User: The target is acyl carrier protein from an unclassified Ottowia: MTSPVAHELLRLAQRFFKIDQAAIQPDTPLNAVGDSLDMVDFLADVEAEFGIAISDADLADARSVGDLATVVERLCAEKQAKAGAKVAS

The starting nanobody, numbered sequentially, is: QVQLVESGGGLVQAGGSLRLSCTASGYTSGIKAMAWYRQAPGKERELVAAILVDWFTNYADSVKGRFTISRDNTKNTVSLQMDSLKPEDTAVYYCNARVKLPGRYRPYQFWGQGTQVTVSS

A model of the two together, with the target as the first chain:
């Protein structure tokens, strides 16, 4: 099963790039979804939606849509771990 | 504030090559993407090439296969290698950067002052 993060990311991409959701697969290259300048704006929307910050280092190895989903999942998990630690103290 | 300074323009014969360079200064840690645009006399400014990260580039159809964009983050420099130049490539070439500023939601655009490229037949 794909994660809830992956599903929401696909919905954001479909809406932003106006692409049929069935045309986007986990191995779809990011540069096939949109151009470099649109991707800057899309990633800003992703950051706002998930409350995360995506660095250039995070993107260096994220070639596909599935890779980006993995990056977003990791950043969300790290954020939740920090939030849990603050509540416990 | 980001400042962009272009260099490498000039006069070249058709079939020749030029390499444009653009160096960014100021708040360079916020730069997310860099691009080259061009504007010929009487025409609208058009995107020529853009780069997000090394593997994520795109080009105008008219320059594909002839131009190559590259970026050196160590020197905050973007370059445009222009090969097989045609008279139609004659234009002022502008460096552009998309920058995420602290406390802002949308990336800002910053522009250089431009460098002239003239391709003679």
């Amino acid at each position: 099963m794909t994660s809830p993060v992956a599903h929401e990311l696909l919905r954001l991409a479909q809406r932003f790039f106006k692409i049929d959701q069935a045309a986007i697969q986990p191995d779809t290259p990011l540069n096939a979804v949109g151009d470099s300048l649109d991707m800057v704006d899309f990633l800003a929307d992703v950051e706002a939606e998930f409350g995360i910050a995506i660095s250039d280092a995070d993107l260096a190895d994220a070639r596909s849509v599935g890779d980006l989903a993995t990056v977003v999942e990791r950043l969300c998990a790290e954020k939740q771990a920090k939030a849990g630690a603050k509540v416990a103290s | 504030q980001v400042q962009l300074v272009e260099s490498g323009g000039g006069l070249v014969q058709a079939g020749g090559s030029l390499r444009l360079s653009c160096t960014a200064s100021g708040y360079t840690s916020g730069i997310k993407a860099m691009a080259w645009y061009r504007q010929a006399p009487g025409k609208e400014r058009e995107l020529v090439a853009a780069i997000l990260v090394d593997w994520f580039t795109n080009y105008a159809d008219s320059v594909k296969g002839r131009f190559t964009i590259s970026r050196d983050n160590t020197k905050n420099t973007v370059s445009l290698q222009m090969d097989s130049l045609k008279p139609e490539d004659t234009a002022v070439y502008y460096c552009n950067a998309r920058v995420k500023l602290p406390g802002r939601y949308r990336p800002y655009q910053f522009w250089g002052q431009g460098t002239q490229v003239t391709v003679s037949s």

All structures and binding effects here are computed rather than measured.

Can you tell me whether leucine in place of the binder's Phe56, with tryptophan in place of Arg98, damages the interface?

Expert: Yes, predicted binding suffers. In CDR2, Phe56 lies against target Leu30, Asn31, Gly34, Asp35, Ser36 and Met39. Leucine keeps the backbone hydrogen bond to Ser36 but packs against only Asn31 and Met39. In CDR3, Trp98 retains target Leu37 and adds Val40 and Asp41. Losing the broad ring may outweigh that addition, though the effects are not separated.

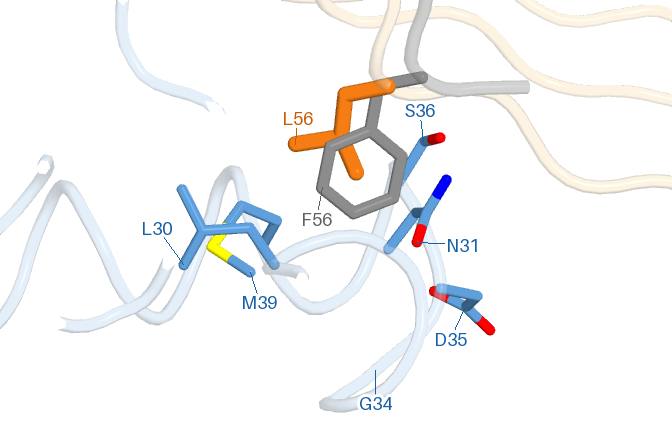
Leucine in place of Phe56 near target Asn31 and Met39, with the old side chain gray, the new orange and target residues blue. Dashes in these pictures mark polar contacts in a single prediction; the text counts only contacts that most of the models share.

User: Would serine in place of Phe56 be a gain or a loss?

Expert: A large predicted loss. The variant has no reliable modelled placement on the target. Small, polar serine presumably cannot cover the surface that the ring spans between target Leu30 and Met39.

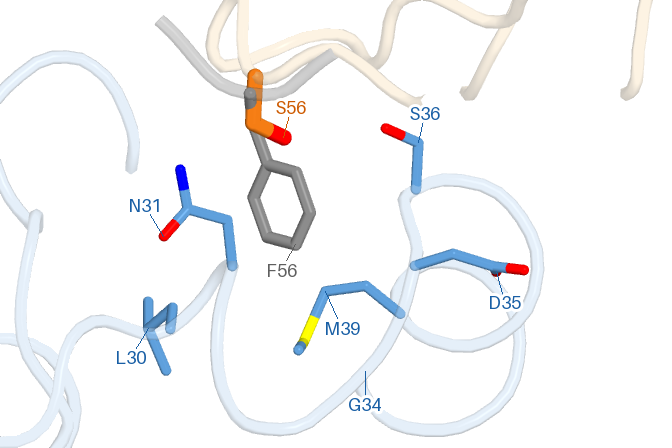
Serine in place of Phe56, overlaid on the earlier design's pose beside target Leu30, Ser36 and Met39.

User: Tell me plainly whether serine in place of Ala50, glutamate in place of Trp55 and serine in place of Asn58 help or harm.

Expert: They harm predicted binding severely, leaving no dependable pose. In the incumbent's CDR2, Ala50 touches target Leu37, while Trp55 rests against Leu30, Ala62 and Arg63 and hydrogen-bonds to Ala60's backbone. Binder Asn58 meets target Asp35 and hydrogen-bonds to Ser36. Lost nonpolar surface and a shorter reach to Ser36 could both matter.

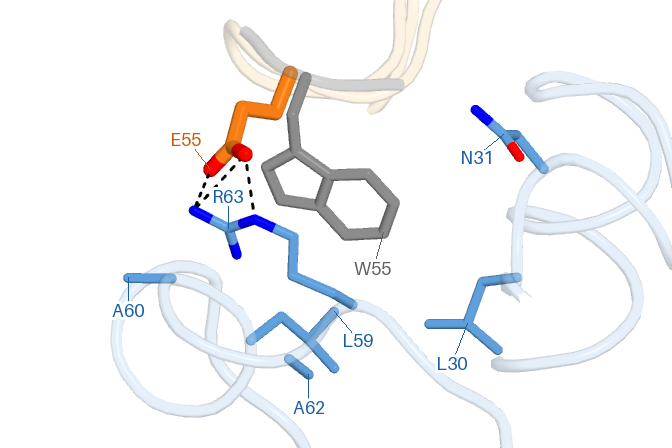
Glutamate in place of Trp55, near target Leu30, Ala60, Ala62 and Arg63.

User: Do histidines in place of Ala50 and Asn58 damage the interface?

Expert: Yes, binding is expected to suffer greatly. The modelled complex is too uncertain to show new contacts. The original residues fit against target Asp35, Ser36 and Leu37, and bulkier rings may crowd that stretch.

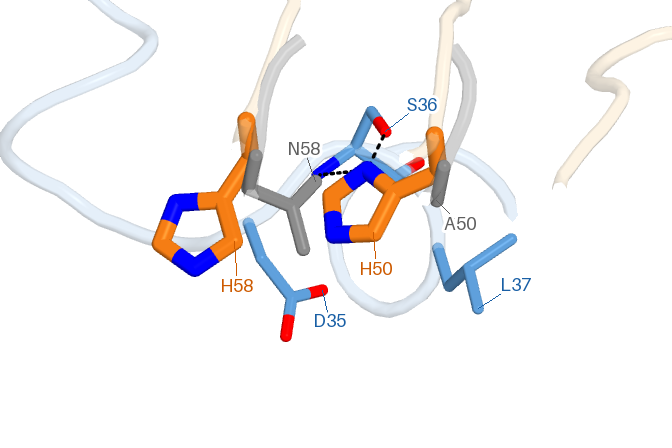
Histidines in place of Ala50 and Asn58, beside target Asp35, Ser36 and Leu37.

User: Would histidine in place of Leu52, with leucine in place of Phe56, be a gain or a loss?

Expert: A large computed loss, with no trustworthy pose. Binder Leu52 normally nestles against target Ser36 and Met39, where polar histidine may fit poorly. Leu56 also appears in the milder first-round loss, which casts suspicion on histidine, although the differing companion replacements prevent a clean comparison.

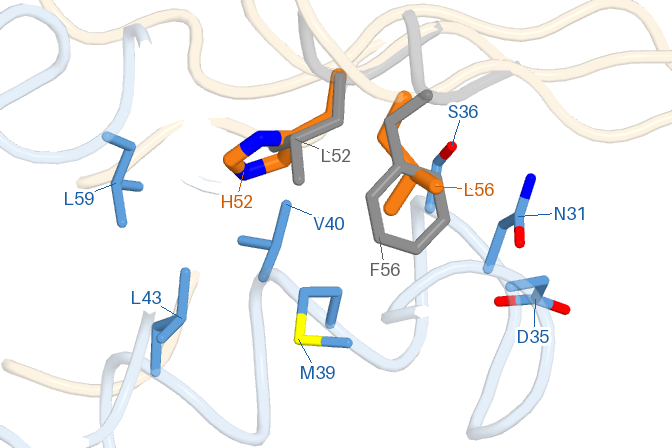
Histidine in place of Leu52 and leucine in place of Phe56, near target Ser36 and Met39.

User: Do threonine in place of Ala33, aspartate in place of Thr57 and glutamate in place of Tyr105 help or harm?

Expert: They harm predicted binding. In CDR1, Thr33 packs against target Val40, which alanine only grazes. However, Asp57 loses threonine's faint touch on target Ser36, and binder Phe56 loses its backbone hydrogen bond there. Position 105 still just brushes target Ala44. Added negative charge may be unwelcome near this acidic surface.

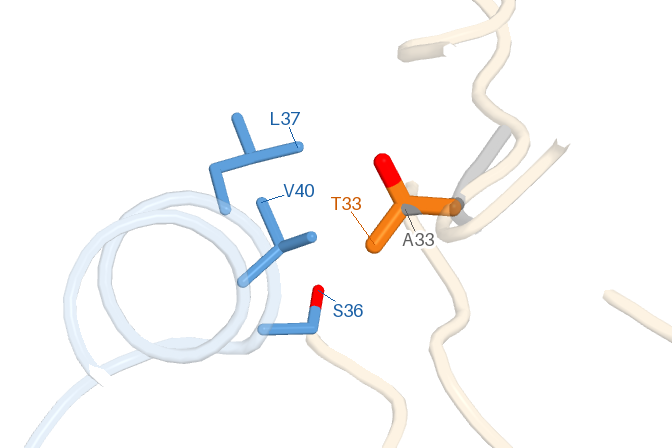
Threonine in place of Ala33, beside target Ser36, Leu37 and Val40.

User: Can you tell me whether proline in place of Ile51 damages the interface?

Expert: Yes, modelled binding suffers. Isoleucine only grazes target Ser36 and proline makes no lasting contact, but binder Leu52 also loses its packing on Ser36, and Phe56 its hydrogen bond. Proline may distort the CDR2 backbone. Other contacts shift too: binder Lys32 trades target Val40 for a salt bridge with Glu47, while binder Ala33 picks up Val40 and binder Ala50 bonds to Ser36.

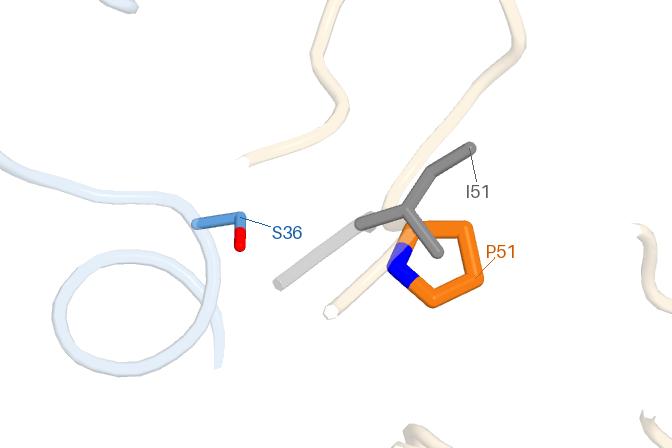
Proline in place of Ile51, near target Ser36.

User: Would tyrosines in place of Phe56 and Asn58, with lysine in place of Pro107, be a gain or a loss?

Expert: A large predicted loss, without a credible pose, so the starting design remains the incumbent. The tyrosines may overfill the space around target Asp35 and Ser36, while lysine puts a charge where CDR3's proline meets nonpolar target Val40. Any of these could be responsible.

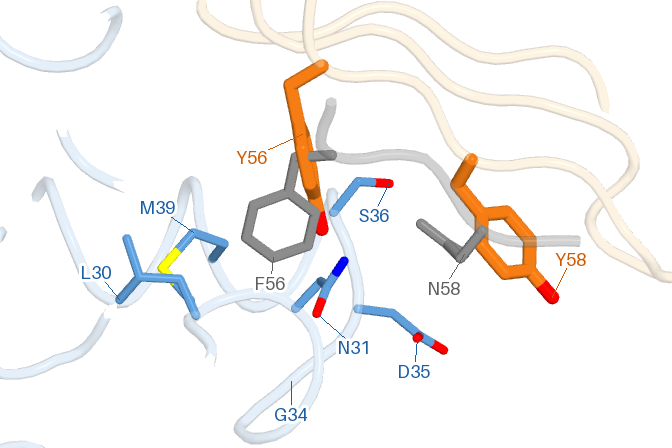
Tyrosines in place of Phe56 and Asn58, near target Asp35, Ser36 and Met39.

User: Tell me plainly whether arginine in place of Tyr105 helps or harms.

Expert: It helps predicted binding and joins the incumbent. Where tyrosine skims target Ala44, this CDR3 arginine forms a salt bridge with Asp45 and leans on Ala48. A long, positive side chain plausibly suits that acidic helix. Binder Lys32 also bonds to target Ile54's backbone and binder Arg106 reaches target Asp41, although Phe56's bond to target Ser36 drops out.

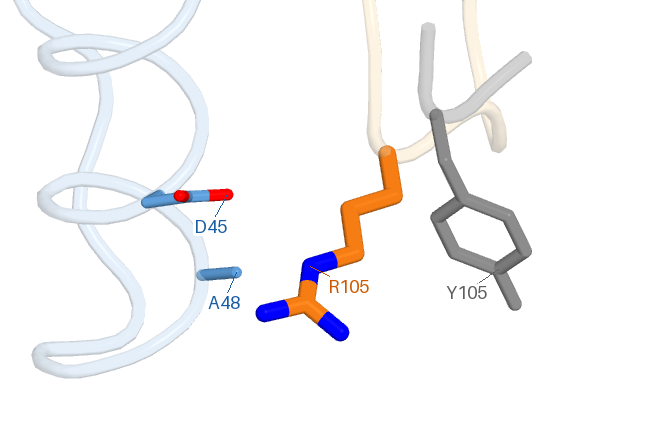
Arginine in place of Tyr105, beside target Asp45 and Ala48.

User: Do asparagine in place of Lys32, alanine in place of Thr57 and lysine in place of Arg98 damage the interface?

Expert: No, they are predicted to benefit binding, and all carry forward. Arg98 only packs against target Leu37, whereas lysine also bonds to its backbone, touches Val40 and forms a salt bridge with Asp41. Asn32 gives up packing on target Val40 and the Ile54 bond, but neighbouring binder Ile31 now meets target Val40, Leu43 and Glu47. Ala57 merely brushes target Ser36, and binder Arg106 leaves Asp41. The Lys98 and Ile31 contacts could explain the gain, but no replacement is isolated.

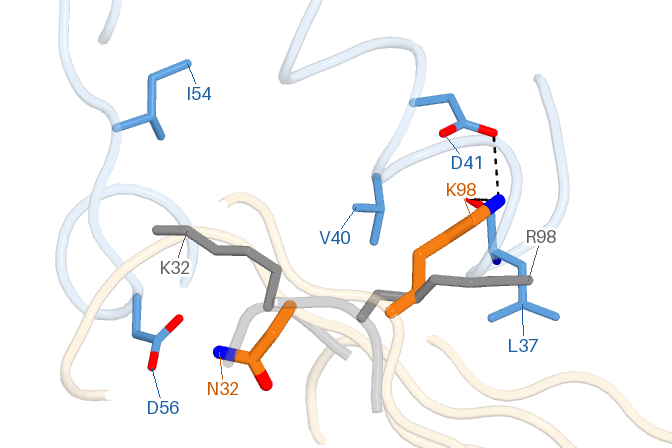
Lysine in place of Arg98 and asparagine in place of Lys32, near target Leu37, Val40, Asp41 and Ile54.

User: Would serine in place of Arg106 be a gain or a loss?

Expert: Neither, by prediction. Neither side chain holds a steady target contact in this comparison, which may explain the indifference. The incumbent keeps arginine.

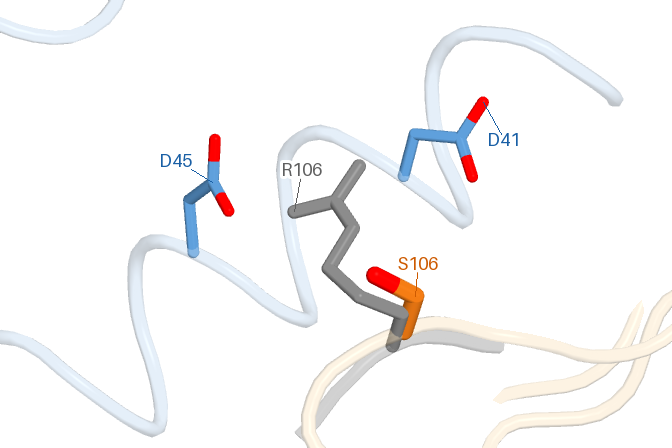
Serine in place of Arg106, near target Asp41 and Asp45.

User: Does tyrosine in place of Lys98 help or harm?

Expert: Neither, really: computed binding is about level, so lysine stays. Tyrosine still covers target Leu37 and Val40, and packs against Asp41 with a hydrogen bond instead of a salt bridge, apparently a fair exchange. Elsewhere, binder Asn32 and Arg71 engage target Asp56, while binder Leu52 loses packing on target Ser36.

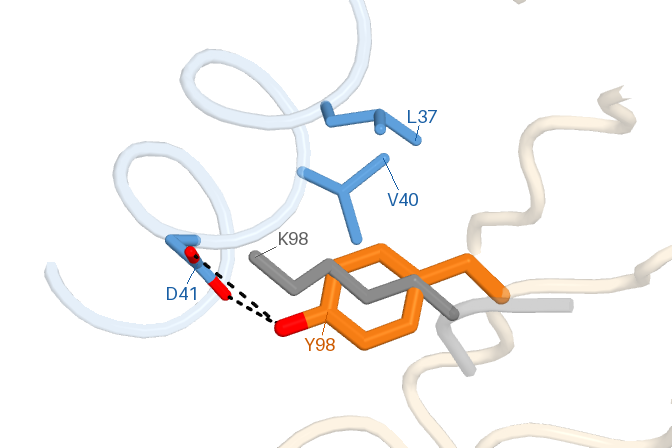
Tyrosine in place of Lys98, beside target Leu37, Val40 and Asp41.

User: Can you tell me whether glycine in place of Ala57 damages the interface?

Expert: No, binding is expected to hold. Both residues only graze target Ser36, so the methyl group seems to contribute little. The incumbent is unchanged.

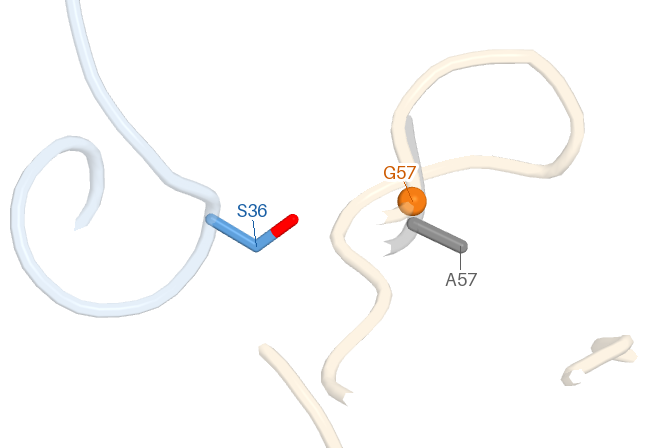
Glycine in place of Ala57, near target Ser36.

User: Would serine in place of Gly30, with glutamate in place of Tyr108, be a gain or a loss?

Expert: A predicted gain, and both are kept. In CDR1, Gly30 skims target Ile54 and Asp56, and serine skims only Asp56. Position 108 in CDR3 has no stable contact either way. Binder Ile31 newly reaches target Leu59, perhaps through a loop adjustment, but the replaced residues' own contacts do not explain the result.

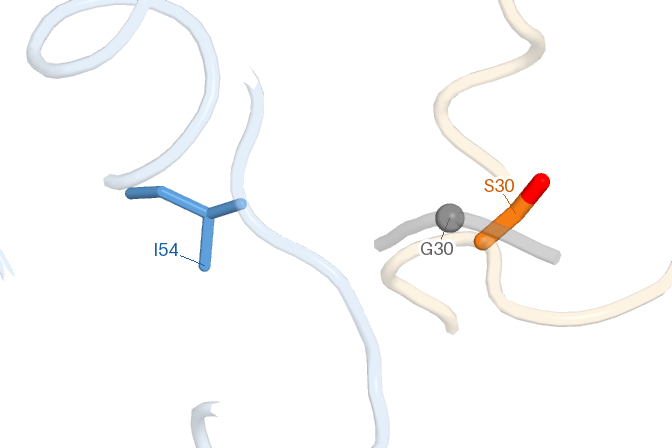
Serine in place of Gly30, near target Ile54.

User: Tell me plainly whether lysine in place of Asn32, serine in place of Val53 and aspartate in place of Asn58 help or harm.

Expert: They harm predicted binding and are dropped. Lys32 packs against target Val40 and pairs with Asp56, but binder Ile31 loses target Val40 and Leu43, and binder Ser29 loses its backbone bond to Asp56. Lysine may be displacing its neighbours. Ser53 sheds valine's light touch on target Leu59. Asp58 preserves the hydrogen bonds to target Ser36 but sets a negative charge beside Asp35, so the cause remains uncertain.

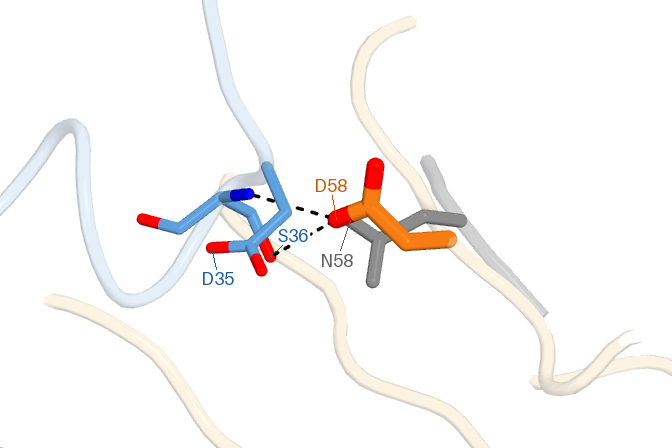
Aspartate in place of Asn58, beside target Asp35 and Ser36.

User: Do methionine in place of Leu52 and aspartate in place of Phe56 damage the interface?

Expert: Yes, modelled binding suffers, and the incumbent stands. Met52 keeps leucine's contacts and extends to target Val40 and Leu43. Asp56, however, retains only target Asn31 from the ring's wide footprint, and binder Trp55 loses a backbone bond to that residue. Losing the ring is the likelier cause, given the effect of serine alone there.

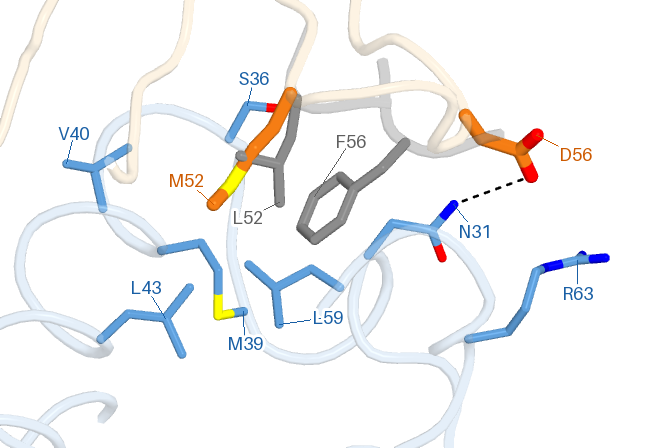
Aspartate in place of Phe56 and methionine in place of Leu52, near target Asn31, Met39 and Leu43.

User: Which design is best overall, and what does this target want from a binder?

Expert: The best design, predicted to bind far better than the start, is: QVQLVESGGGLVQAGGSLRLSCTASGYTSSINAMAWYRQAPGKERELVAAILVDWFANYADSVKGRFTISRDNTKNTVSLQMDSLKPEDTAVYYCNAKVKLPGRRRPEQFWGQGTQVTVSS

It carries Ser30, Asn32, Ala57, Lys98, Arg105 and Glu108.

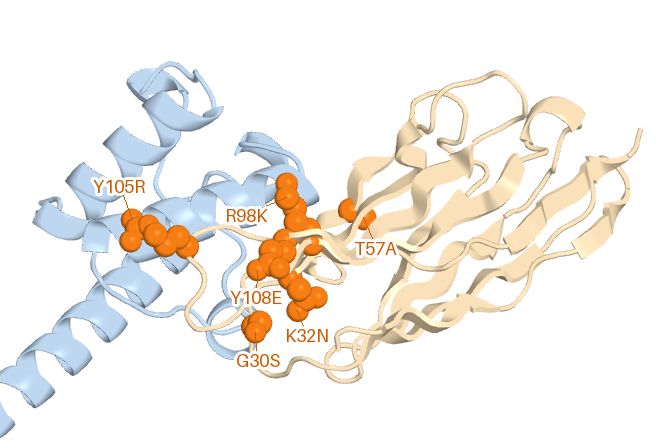
The whole final complex, with the target pale blue, the binder pale orange and side chains that differ from the start as orange spheres.

The predictions favor preserving the binder's CDR2 core. Phe56 spreads an aromatic ring over the target's Gly34 and Asp35 loop and flanking helices, and Trp55 covers target Ala62 and Arg63. Nonpolar Leu52 meets target Met39, small Ala50 joins framework Leu47 against target Leu37, and neutral Asn58 hydrogen-bonds to target Ser36. Of these, only Phe56 is tested alone.

Around that core, they favor hydrophobic Ile31 against target Val40, Leu43, Ile54 and Leu59, and Pro107 against target Val40 and Ala44. Positive CDR3 side chains suit the acidic helix: in the final model, Lys98 pairs with target Asp41, Lys100 with Glu47, and Arg106 with Asp41 and Asp45. Individual pairings look flexible, since tyrosine at 98 and serine at 106 are tolerated in their rounds, and Arg105 helps although its salt bridge is absent from the final model.

The predictions argue against removing the ring at 56 or putting proline at 51. More tentatively, because these replacements come in groups, they disfavor bulky residues at 50 and 58, histidine at 52 and acidic side chains in CDR2.